An antibody Fv against a GNAT acetyltransferase, edit by edit

Let us begin with a glutamate, set in a loop with a proline close by on either side. It marks the site we are looking at on our target, a GNAT family acetyltransferase from Actinomycetes. Our binder is an antibody Fv. Every structure and every effect on binding here is a computed prediction, and none is a measurement.

The target sequence: MTGGTGPTRHTALTGPTERTANTGRIDIRPVEPGSVVAQRILRSYFDDIGSRYHGRPVSEAETDAAMLEEPSDDLVPPHGLLLLAFDGETVLGCAGLRLLAGGTGELTRVYVAQNARGRGLGGLLLHETERLARRHGVTLLRLDTRSDLVEARGLYAKHGYGEVEPFSEGPYAQHWFAKELGHDDHDAG

The starting design: VH: EVKLVESGGDLVKPGGSLKLSCAASGFTFSIYAMSWVRQTPDKRLEWVATIWGDGSSTYYPDSVKGRFTISRDNAKNTLYLQMSSLKSEDTAMYYCARTTVFSPHEFAYWGQGTTVTVSS VL: DIELTQSPSSLTVTAGEKVTMSCKSSQSNLYDLLGFNFPTWYQQKPGQPPKLLIYWTSTRASGVPDRFTGSGSGRDFTLTISSVQAEDLAVYYCQNNGGYSVTFGAGTKLELK

Predicted structure:
């Protein structure tokens, strides 16, 4: 359930040279991780990162194990949120936010389905996540990523994330990024 | 057609135990979070428990936590509620509920319910 | 611990009239502050289980007529029936669905004269 007349329509945050056709009806909203649609896109995310990590397709059992090892049940208030990008009822991607102490947020679960890539959805998800983080009082947003996810690192660099010293441990973390969120008053309020 | 059929409701004494069942059909059971919701004699609705589709996470309000256990058998398309240390306040019609695809707490389909009465 | 206060507790109206009922949340959470935490509405007719009526802001569940409209913001929500019909006799419940604190209002009973 969302407030008012529904979420603000977003267009891709990328420059005019990227193809963003058919993004005019993208609806980004929070969804509880236990929902059918959230579980489906999170499984795709873990399948993708697991397959890249191992250099081969992973089995259902391997994805099950990864999802248990890295639970998503904290991506709901008051601990965080999970955003899904919808085209009608079709889910095209997600982004998660964890709320940490000291005004720090952790960006996680950033994923765009393969058949939806090249449309600027990654930037749109980042922009909405940052907007919500600011409204919650987050002043520093951070994440880690793999070195073989070159397109993801490019996305973060384009959106003002800088590489920083390691702040986490884990088999998937090879690069660490952070962005200071200003006291930006961009809401139409 | 989505169908949910609860069973196992009975008259029990305070401190007793009871296990409710809900037979599900007409949908892919294992992908949906399922819940128990009860309606007390004064017609108030109270959420009782939720379990994720794969059974990996369960949730309860404080009023039943530690006394009630939700579980599921995805091979049998059956949802369960094990109740123990029953109190008079647990007297209610107990509904099995399936969610929308968008939220584990938007209850799109409800069974007809099974009645639990806790009385001396 | 979010409480939902529904008002009025009952309404008696004439068929064809417009009806508005209220659901107010006792506190804000992250979804409320961001405008995403509208209640879910249920209709319960005598002798029947509750039926999902409105979810996800103003989305009508399958088979729900367009005379039913959900609205609101912050902690103040409404359900409107634009022209009441005989089959709308029911108790209407709102429900908080902002995370794992799942609570229902006490209901608003709708009766026809």
């Amino acid at each position: 359930m969302t407030g008012g007349t529904g979420p603000t329509r977003h267009t891709a945050l990328t420059g005019p040279t990227e193809r963003t056709a058919n993004t005019g009806r993208i609806d980004i909203r929070p969804v509880e991780p236990g929902s059918v649609v959230a579980q489906r896109i999170l499984r795709s995310y873990f399948d993708d990162i697991g397959s890249r990590y191992h250099g081969r397709p992973v089995s259902e059992a391997e994805t099950d194990a990864a999802m248990l090892e890295e639970p998503s049940d904290d991506l709901v208030p008051p601990h965080g949120l999970l955003l899904l990008a919808f085209d009608g009822e079709t889910v095209l991607g997600c982004a998660g936010l964890r709320l940490l102490a000291g005004g720090t947020g952790e960006l996680t679960r950033v994923y765009v389905a393969q058949n939806a890539r090249g449309r600027g959805l990654g930037g749109l998800l980042l922009h909405e996540t940052e907007r919500l983080a600011r409204r919650h009082g987050v002043t520093l947003l951070r994440l880690d990523t793999r070195s073989d996810l070159v397109e993801a690192r490019g996305l973060y660099a384009k959106h003002g994330y800088g590489e920083v010293e390691p702040f986490s441990e884990g088999p998937y973390a090879q690069h660490w990024f952070a962005k200071e969120l200003g006291h930006d008053d961009h809401d139409a309020g | 057609e989505v169908k949910l059929v609860e069973s196992g409701g009975d008259l029990v004494k305070p401190g007793g135990s009871l296990k409710l069942s809900c037979a599900a059909s007409g949908f892919t059971f294992s992908i949906y979070a399922m819940s128990w919701v009860r309606q007390t004699p004064d017609k108030r609705l109270e959420w009782v428990a939720t379990i994720w589709g794969d059974g990996s996470s369960t949730y309860y309000p404080d009023s039943v936590k530690g006394r009630f256990t939700i579980s599921r058998d995805n091979a049998k398309n059956t949802l369960y509620l094990q109740m123990s240390s029953l109190k008079s306040e647990d007297t209610a019609m107990y509904y099995c509920a399936r969610t929308t695809v968008f939220s584990p707490h938007e209850f799109a389909y409800w069974g007809q319910g099974t009645t639990v009465t806790v009385s001396s | 611990d979010i409480e939902l206060t529904q008002s009025p507790s009952s309404l008696t109206v004439t068929a064809g009239e417009k009806v508005t009922m209220s659901c107010k949340s006792s506190q804000s959470n992250l979804y409320d502050l961001l405008g995403f935490n509208f209640p879910t509405w249920y209709q319960q007719k005598p002798g029947q289980p509750p039926k999902l009526l409105i979810y996800w802001t103003s989305t009508r569940a399958s088979g729900v007529p367009d005379r039913f409209t959900g609205s609101g913001s912050g902690r103040d929500f409404t359900l409107t029936i634009s022209s009441v019909q005989a089959e709308d006799l029911a108790v209407y419940y709102c429900q908080n669905n902002g995370g794992y604190s799942v609570t229902f209002g006490a209901g608003t009973k709708l009766e026809l004269k």

Binder residues carry H: for the heavy chain or L: for the light, numbered sequentially along each chain, and target residues carry no prefix. Our glutamate is E32. At the start, CDR-H3 lies along E32, G34 and S35 and meets the helix at V36 and V37, while H:W52 covers P33, G34, Q39 and D73. The light chain reaches R29, P30, V76, P77 and the helix bearing L132, R135 and H136.

We make the edit H:P104G in CDR-H3, and the predicted outcome for binding is a steep decline. The proline rests against E32, G34 and S35; with glycine, the complex cannot be placed reliably. Presumably we lose both a contact surface and the stiffness that shapes the loop. We keep the starting design.

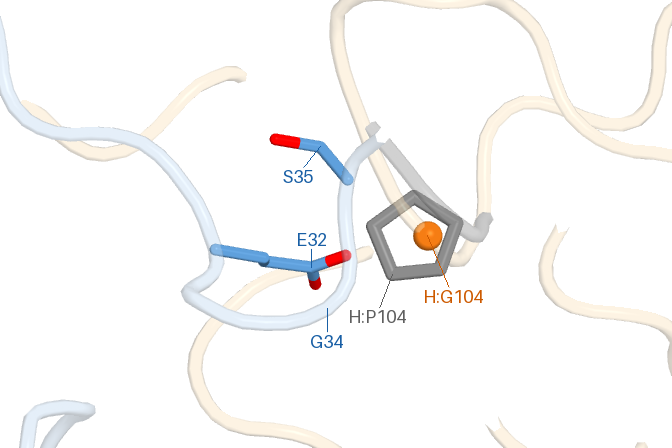
H:P104G beside E32, G34 and S35, with the old side chain gray, the new one orange and target residues blue. These views use one predicted model apiece and draw its polar contacts as dashes; the text goes by what most predictions agree on, which may be fewer bonds.

For the L:F38Y variant, in CDR-L1, the predicted result is a gain in binding. The phenylalanine has no lasting contact. Tyrosine lies against R29 and P30 and hydrogen-bonds to the P30 backbone, and as the pose shifts, L:L33 gains a backbone hydrogen bond to R135. The added hydroxyl probably anchors the ring. This becomes the best design so far, and we build on it.

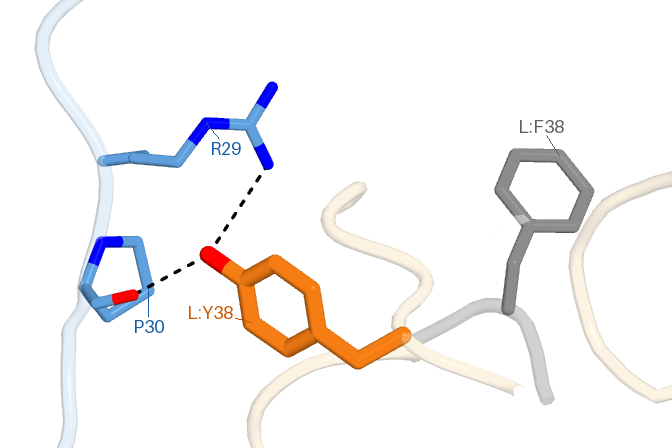
L:F38Y with R29 and P30, the old binder overlaid on the new pose.

Next is the variant combining H:S103K, H:Y109F and L:L33R, and the computed verdict is a badly impaired binder. In CDR-H3, H:S103 only grazes E32 and S35, and H:Y109 has no stable contact; in CDR-L1, L:L33 has that bond to R135. The variant finds no dependable pose, and we cannot single out a cause. All three edits are dropped.

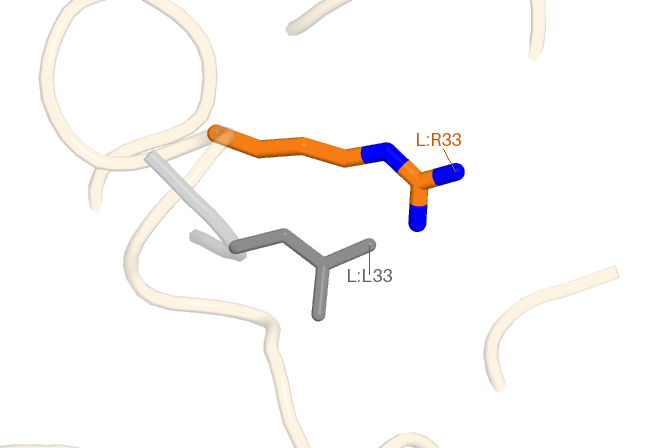
L:L33R overlaid on the earlier pose, with no target residue near enough to draw.

After H:R98Y, predicted affinity is greatly reduced. This arginine, at the base of CDR-H3, makes no steady contact with the target, yet without it the binding geometry becomes uncertain. The contacts do not explain this, though the arginine may support the loop. It stays.

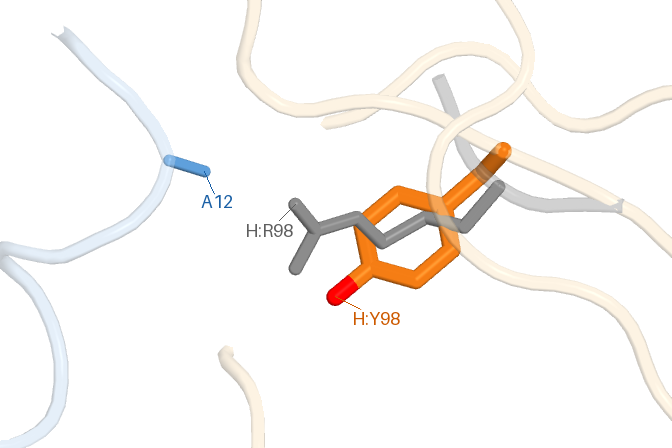
H:R98Y near A12, overlaid on the earlier pose.

Now H:S103D, and its modelled consequence for complex formation is a heavy loss. Where serine brushes E32 and S35, aspartate leaves no trustworthy pose. Repulsion from E32 is plausible, but the lysine variant also fares badly, albeit with other edits, so the position may simply favor something small and neutral. We keep serine.

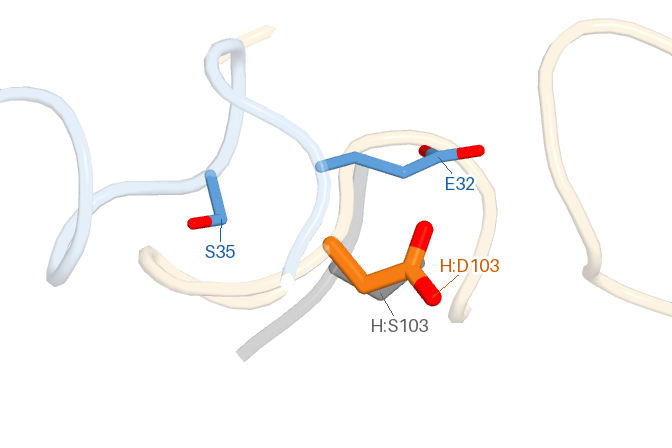
H:S103D near E32 and S35, overlaid on the earlier pose.

We make the edit L:Y31H in CDR-L1, and binding is predicted to decline. Tyrosine lies against P30, P77 and L81, whereas histidine holds no steady contact. The pose moves: L:F36 picks up P77, but it and L:Y38 lose R29, and L:L34 loses R135. This largely nonpolar patch seems to need a bigger, less polar ring, so histidine is set aside.

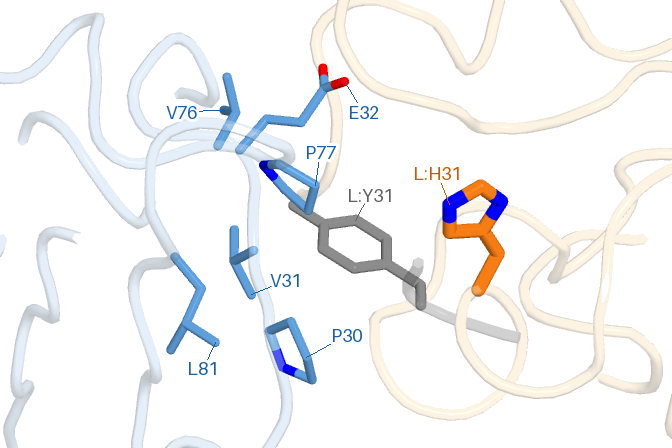
L:Y31H among P30, V31, E32, V76, P77 and L81.

For the L:Y100F variant, in CDR-L3, the predicted result is rough parity with the best design so far. The hydrogen bond to the D73 backbone goes and the pose adjusts, but the ring still meets V76. This hydroxyl apparently adds little. With no gain, tyrosine stays.

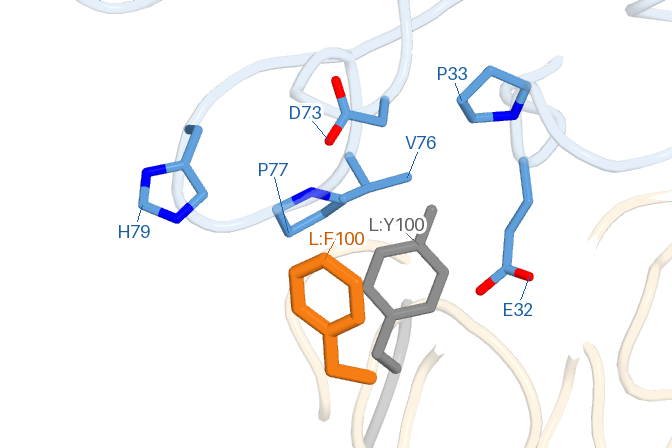
L:Y100F with E32, P33, D73, V76, P77 and H79.

Next is the H:I31N variant, in CDR-H1, and the computed verdict is a roughly equivalent binder. Either side chain only skims V36, which probably explains the tolerance. Elsewhere, L:L34 loses R135 and L:Y38 loses R29, at no evident net cost. The edit is not carried forward.

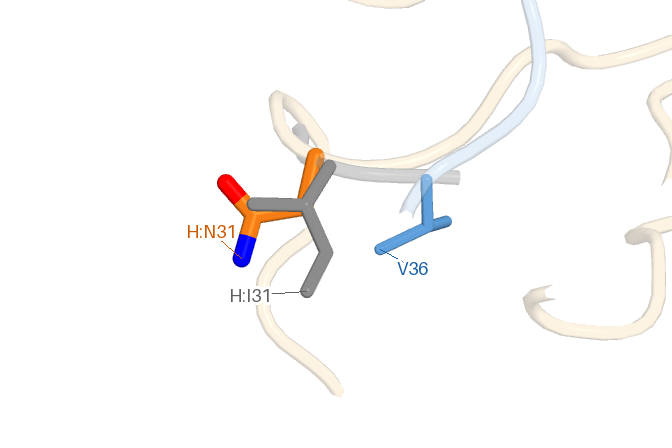
H:I31N next to V36.

After H:T28S, H:S56T and H:Y59L together, predicted affinity is sharply reduced. H:T28 in CDR-H1 and H:S56 in CDR-H2 have no regular partner, and H:Y59, also in CDR-H2, just brushes D73. Such sparse contacts cannot explain why the variant lacks a convincing pose, or which edit is responsible. We keep none.

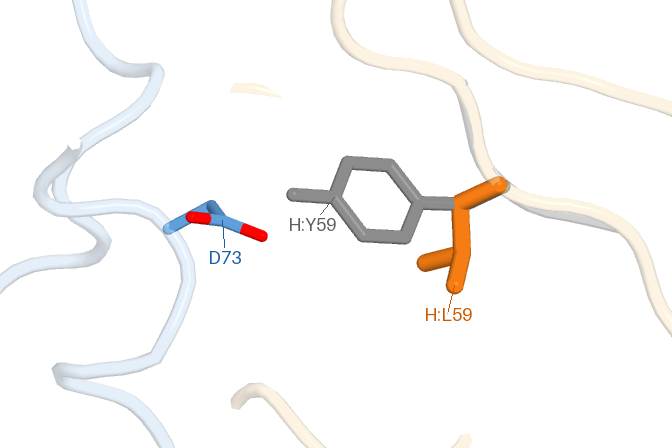
H:Y59L near D73, overlaid on the earlier pose.

Now L:F36T in CDR-L1, and its modelled consequence for complex formation is a loss. Phenylalanine spans R29 and P30, while threonine reaches only P30. The pose shifts, and L:Y38 loses both its packing and its hydrogen bond at P30. The two rings appear to work together, so phenylalanine remains.

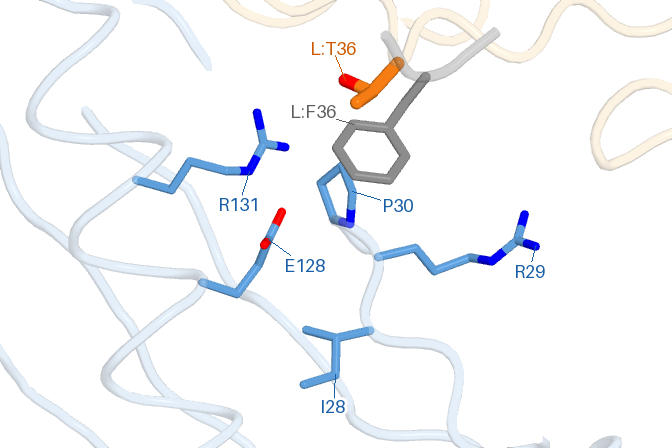
L:F36T with I28, R29, P30, E128 and R131.

We make the edit H:F102L in CDR-H3, and binding is predicted to decline severely. Phenylalanine touches V37 and F86; leucine keeps only V37. In the altered pose, L:L34 loses R135, and L:Y38 loses R29 and its bond to P30. Being hydrophobic is seemingly not enough without the ring's reach to F86. We drop the edit.

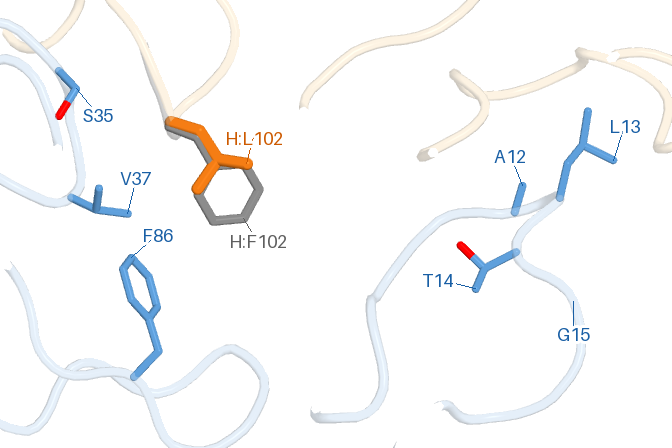
H:F102L with S35, V37, F86 and target residues A12 to G15.

For the H:V101E variant, also in CDR-H3, the predicted result is a gain over the best design so far. The backbone hydrogen bonds to V36 and V37 survive, as does packing against V36. Glutamate gives up packing against V37 but forms a salt bridge with R40, and in the shifted pose L:L34 gains a backbone hydrogen bond to R135. The charge pairing is a likely contributor. We carry this edit forward.

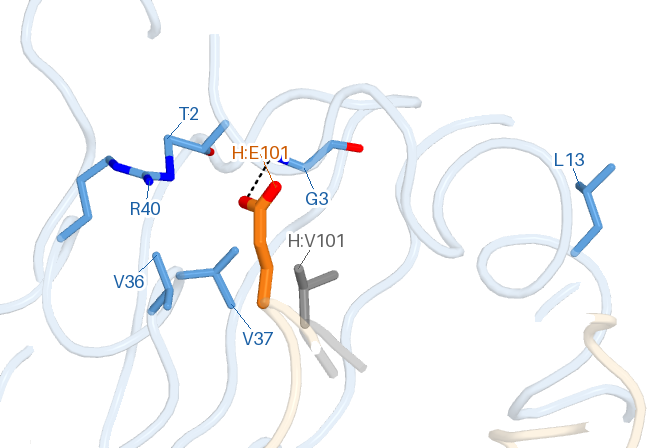
H:V101E with V36, V37, R40 and the N-terminal residues T2, G3 and L13.

Next is the variant combining H:H105R, L:L30W and L:W56I, and the computed verdict is a much weaker binder. In CDR-H3, arginine replaces histidine's hydrogen bond to E32 with a salt bridge. In CDR-L1, tryptophan extends leucine's contact with P77 to P78, L99 and H136. But in CDR-L2, isoleucine scarcely reaches R29, where tryptophan sat against it, and H:W52 loses Q39. Those losses may outweigh the new contacts, though no edit is isolated. All are discarded.

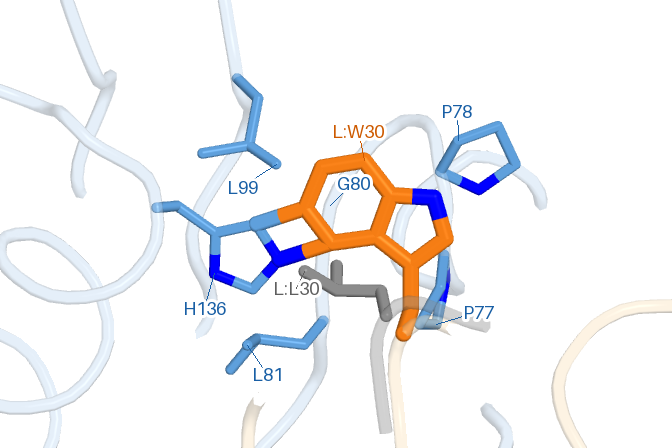
L:L30W among P77, P78, G80, L81, L99 and H136.

After H:S57R, L:Y31W and L:N97Y together, predicted affinity is improved. In CDR-H2, a faint touch on D73 becomes packing and a salt bridge. In CDR-L1, tryptophan keeps P30 and P77 and adds V31 and E32, consistent with a preference for a large ring there. In CDR-L3, tyrosine lies against E32, which asparagine hardly reached. The pose shifts, and H:S103 now hydrogen-bonds to E32. The credit belongs to the set, and we keep all three.

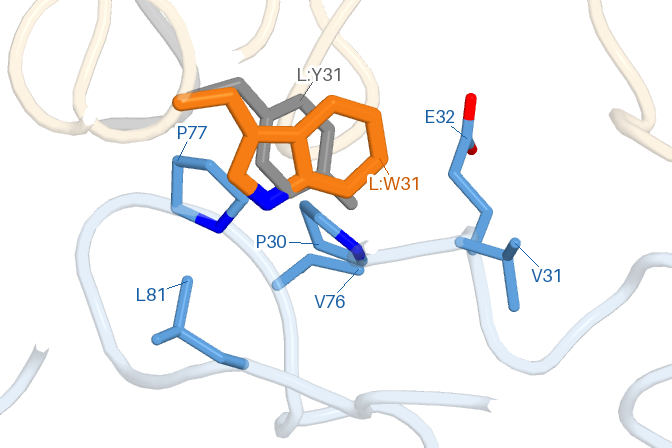
L:Y31W among P30, V31, E32, V76, P77 and L81.

Now H:Y32F in CDR-H1, and its modelled consequence for complex formation is a loss. Both rings sit against V36, and although the pose shifts, the contacts do not reveal why the hydroxyl matters. We keep tyrosine.

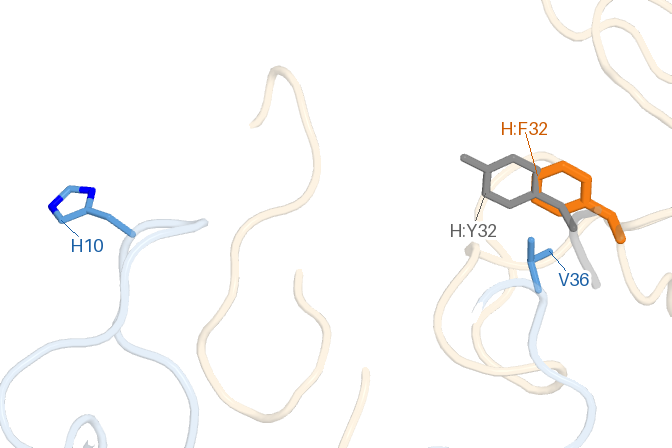
H:Y32F with H10 and V36.

So the best design overall carries L:F38Y, H:V101E, H:S57R, L:Y31W and L:N97Y. It is predicted to bind far better than the start, with a confidently modelled interface.

Its sequence: VH: EVKLVESGGDLVKPGGSLKLSCAASGFTFSIYAMSWVRQTPDKRLEWVATIWGDGSRTYYPDSVKGRFTISRDNAKNTLYLQMSSLKSEDTAMYYCARTTEFSPHEFAYWGQGTTVTVSS VL: DIELTQSPSSLTVTAGEKVTMSCKSSQSNLWDLLGFNYPTWYQQKPGQPPKLLIYWTSTRASGVPDRFTGSGSGRDFTLTISSVQAEDLAVYYCQNYGGYSVTFGAGTKLELK

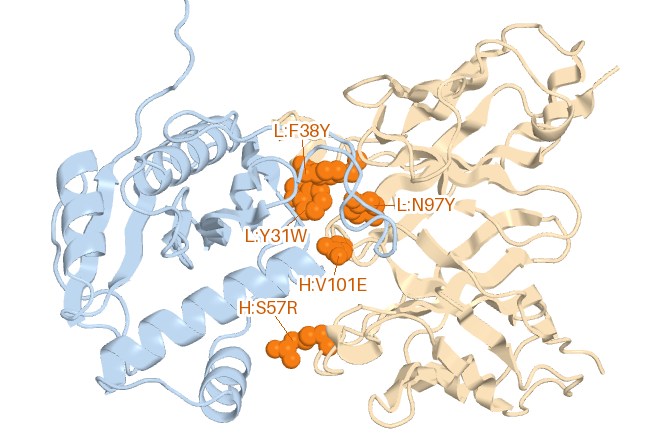
The whole final complex, target pale blue and binder pale orange, with side chains that differ from the start as orange spheres.

What does this target want? Around R29, P30 and P77, the predictions favor aromatic rings: a large one at L:31, phenylalanine at L:36, and tyrosine at L:38 to reach the P30 backbone. In CDR-H3 they favor phenylalanine at H:102 against V37 and F86, proline at H:104 and a small serine at H:103. In the best model, that serine and H:H105 hydrogen-bond to E32, with L:Y97 alongside.

The predictions also favor glutamate at H:101, where the backbone grips V36 and V37, though its salt bridge to R40 does not persist in the final model. Arginine at H:57, facing D73, is supported only as part of a set. H:31 and the hydroxyl of L:Y100 look forgiving. The predictions argue against shrinking the rings at L:31, L:36 and H:102, putting charge at H:103, loosening the loop with glycine at H:104, or assuming that H:R98 and the hydroxyl of H:Y32 are expendable because they show no steady bond to the target.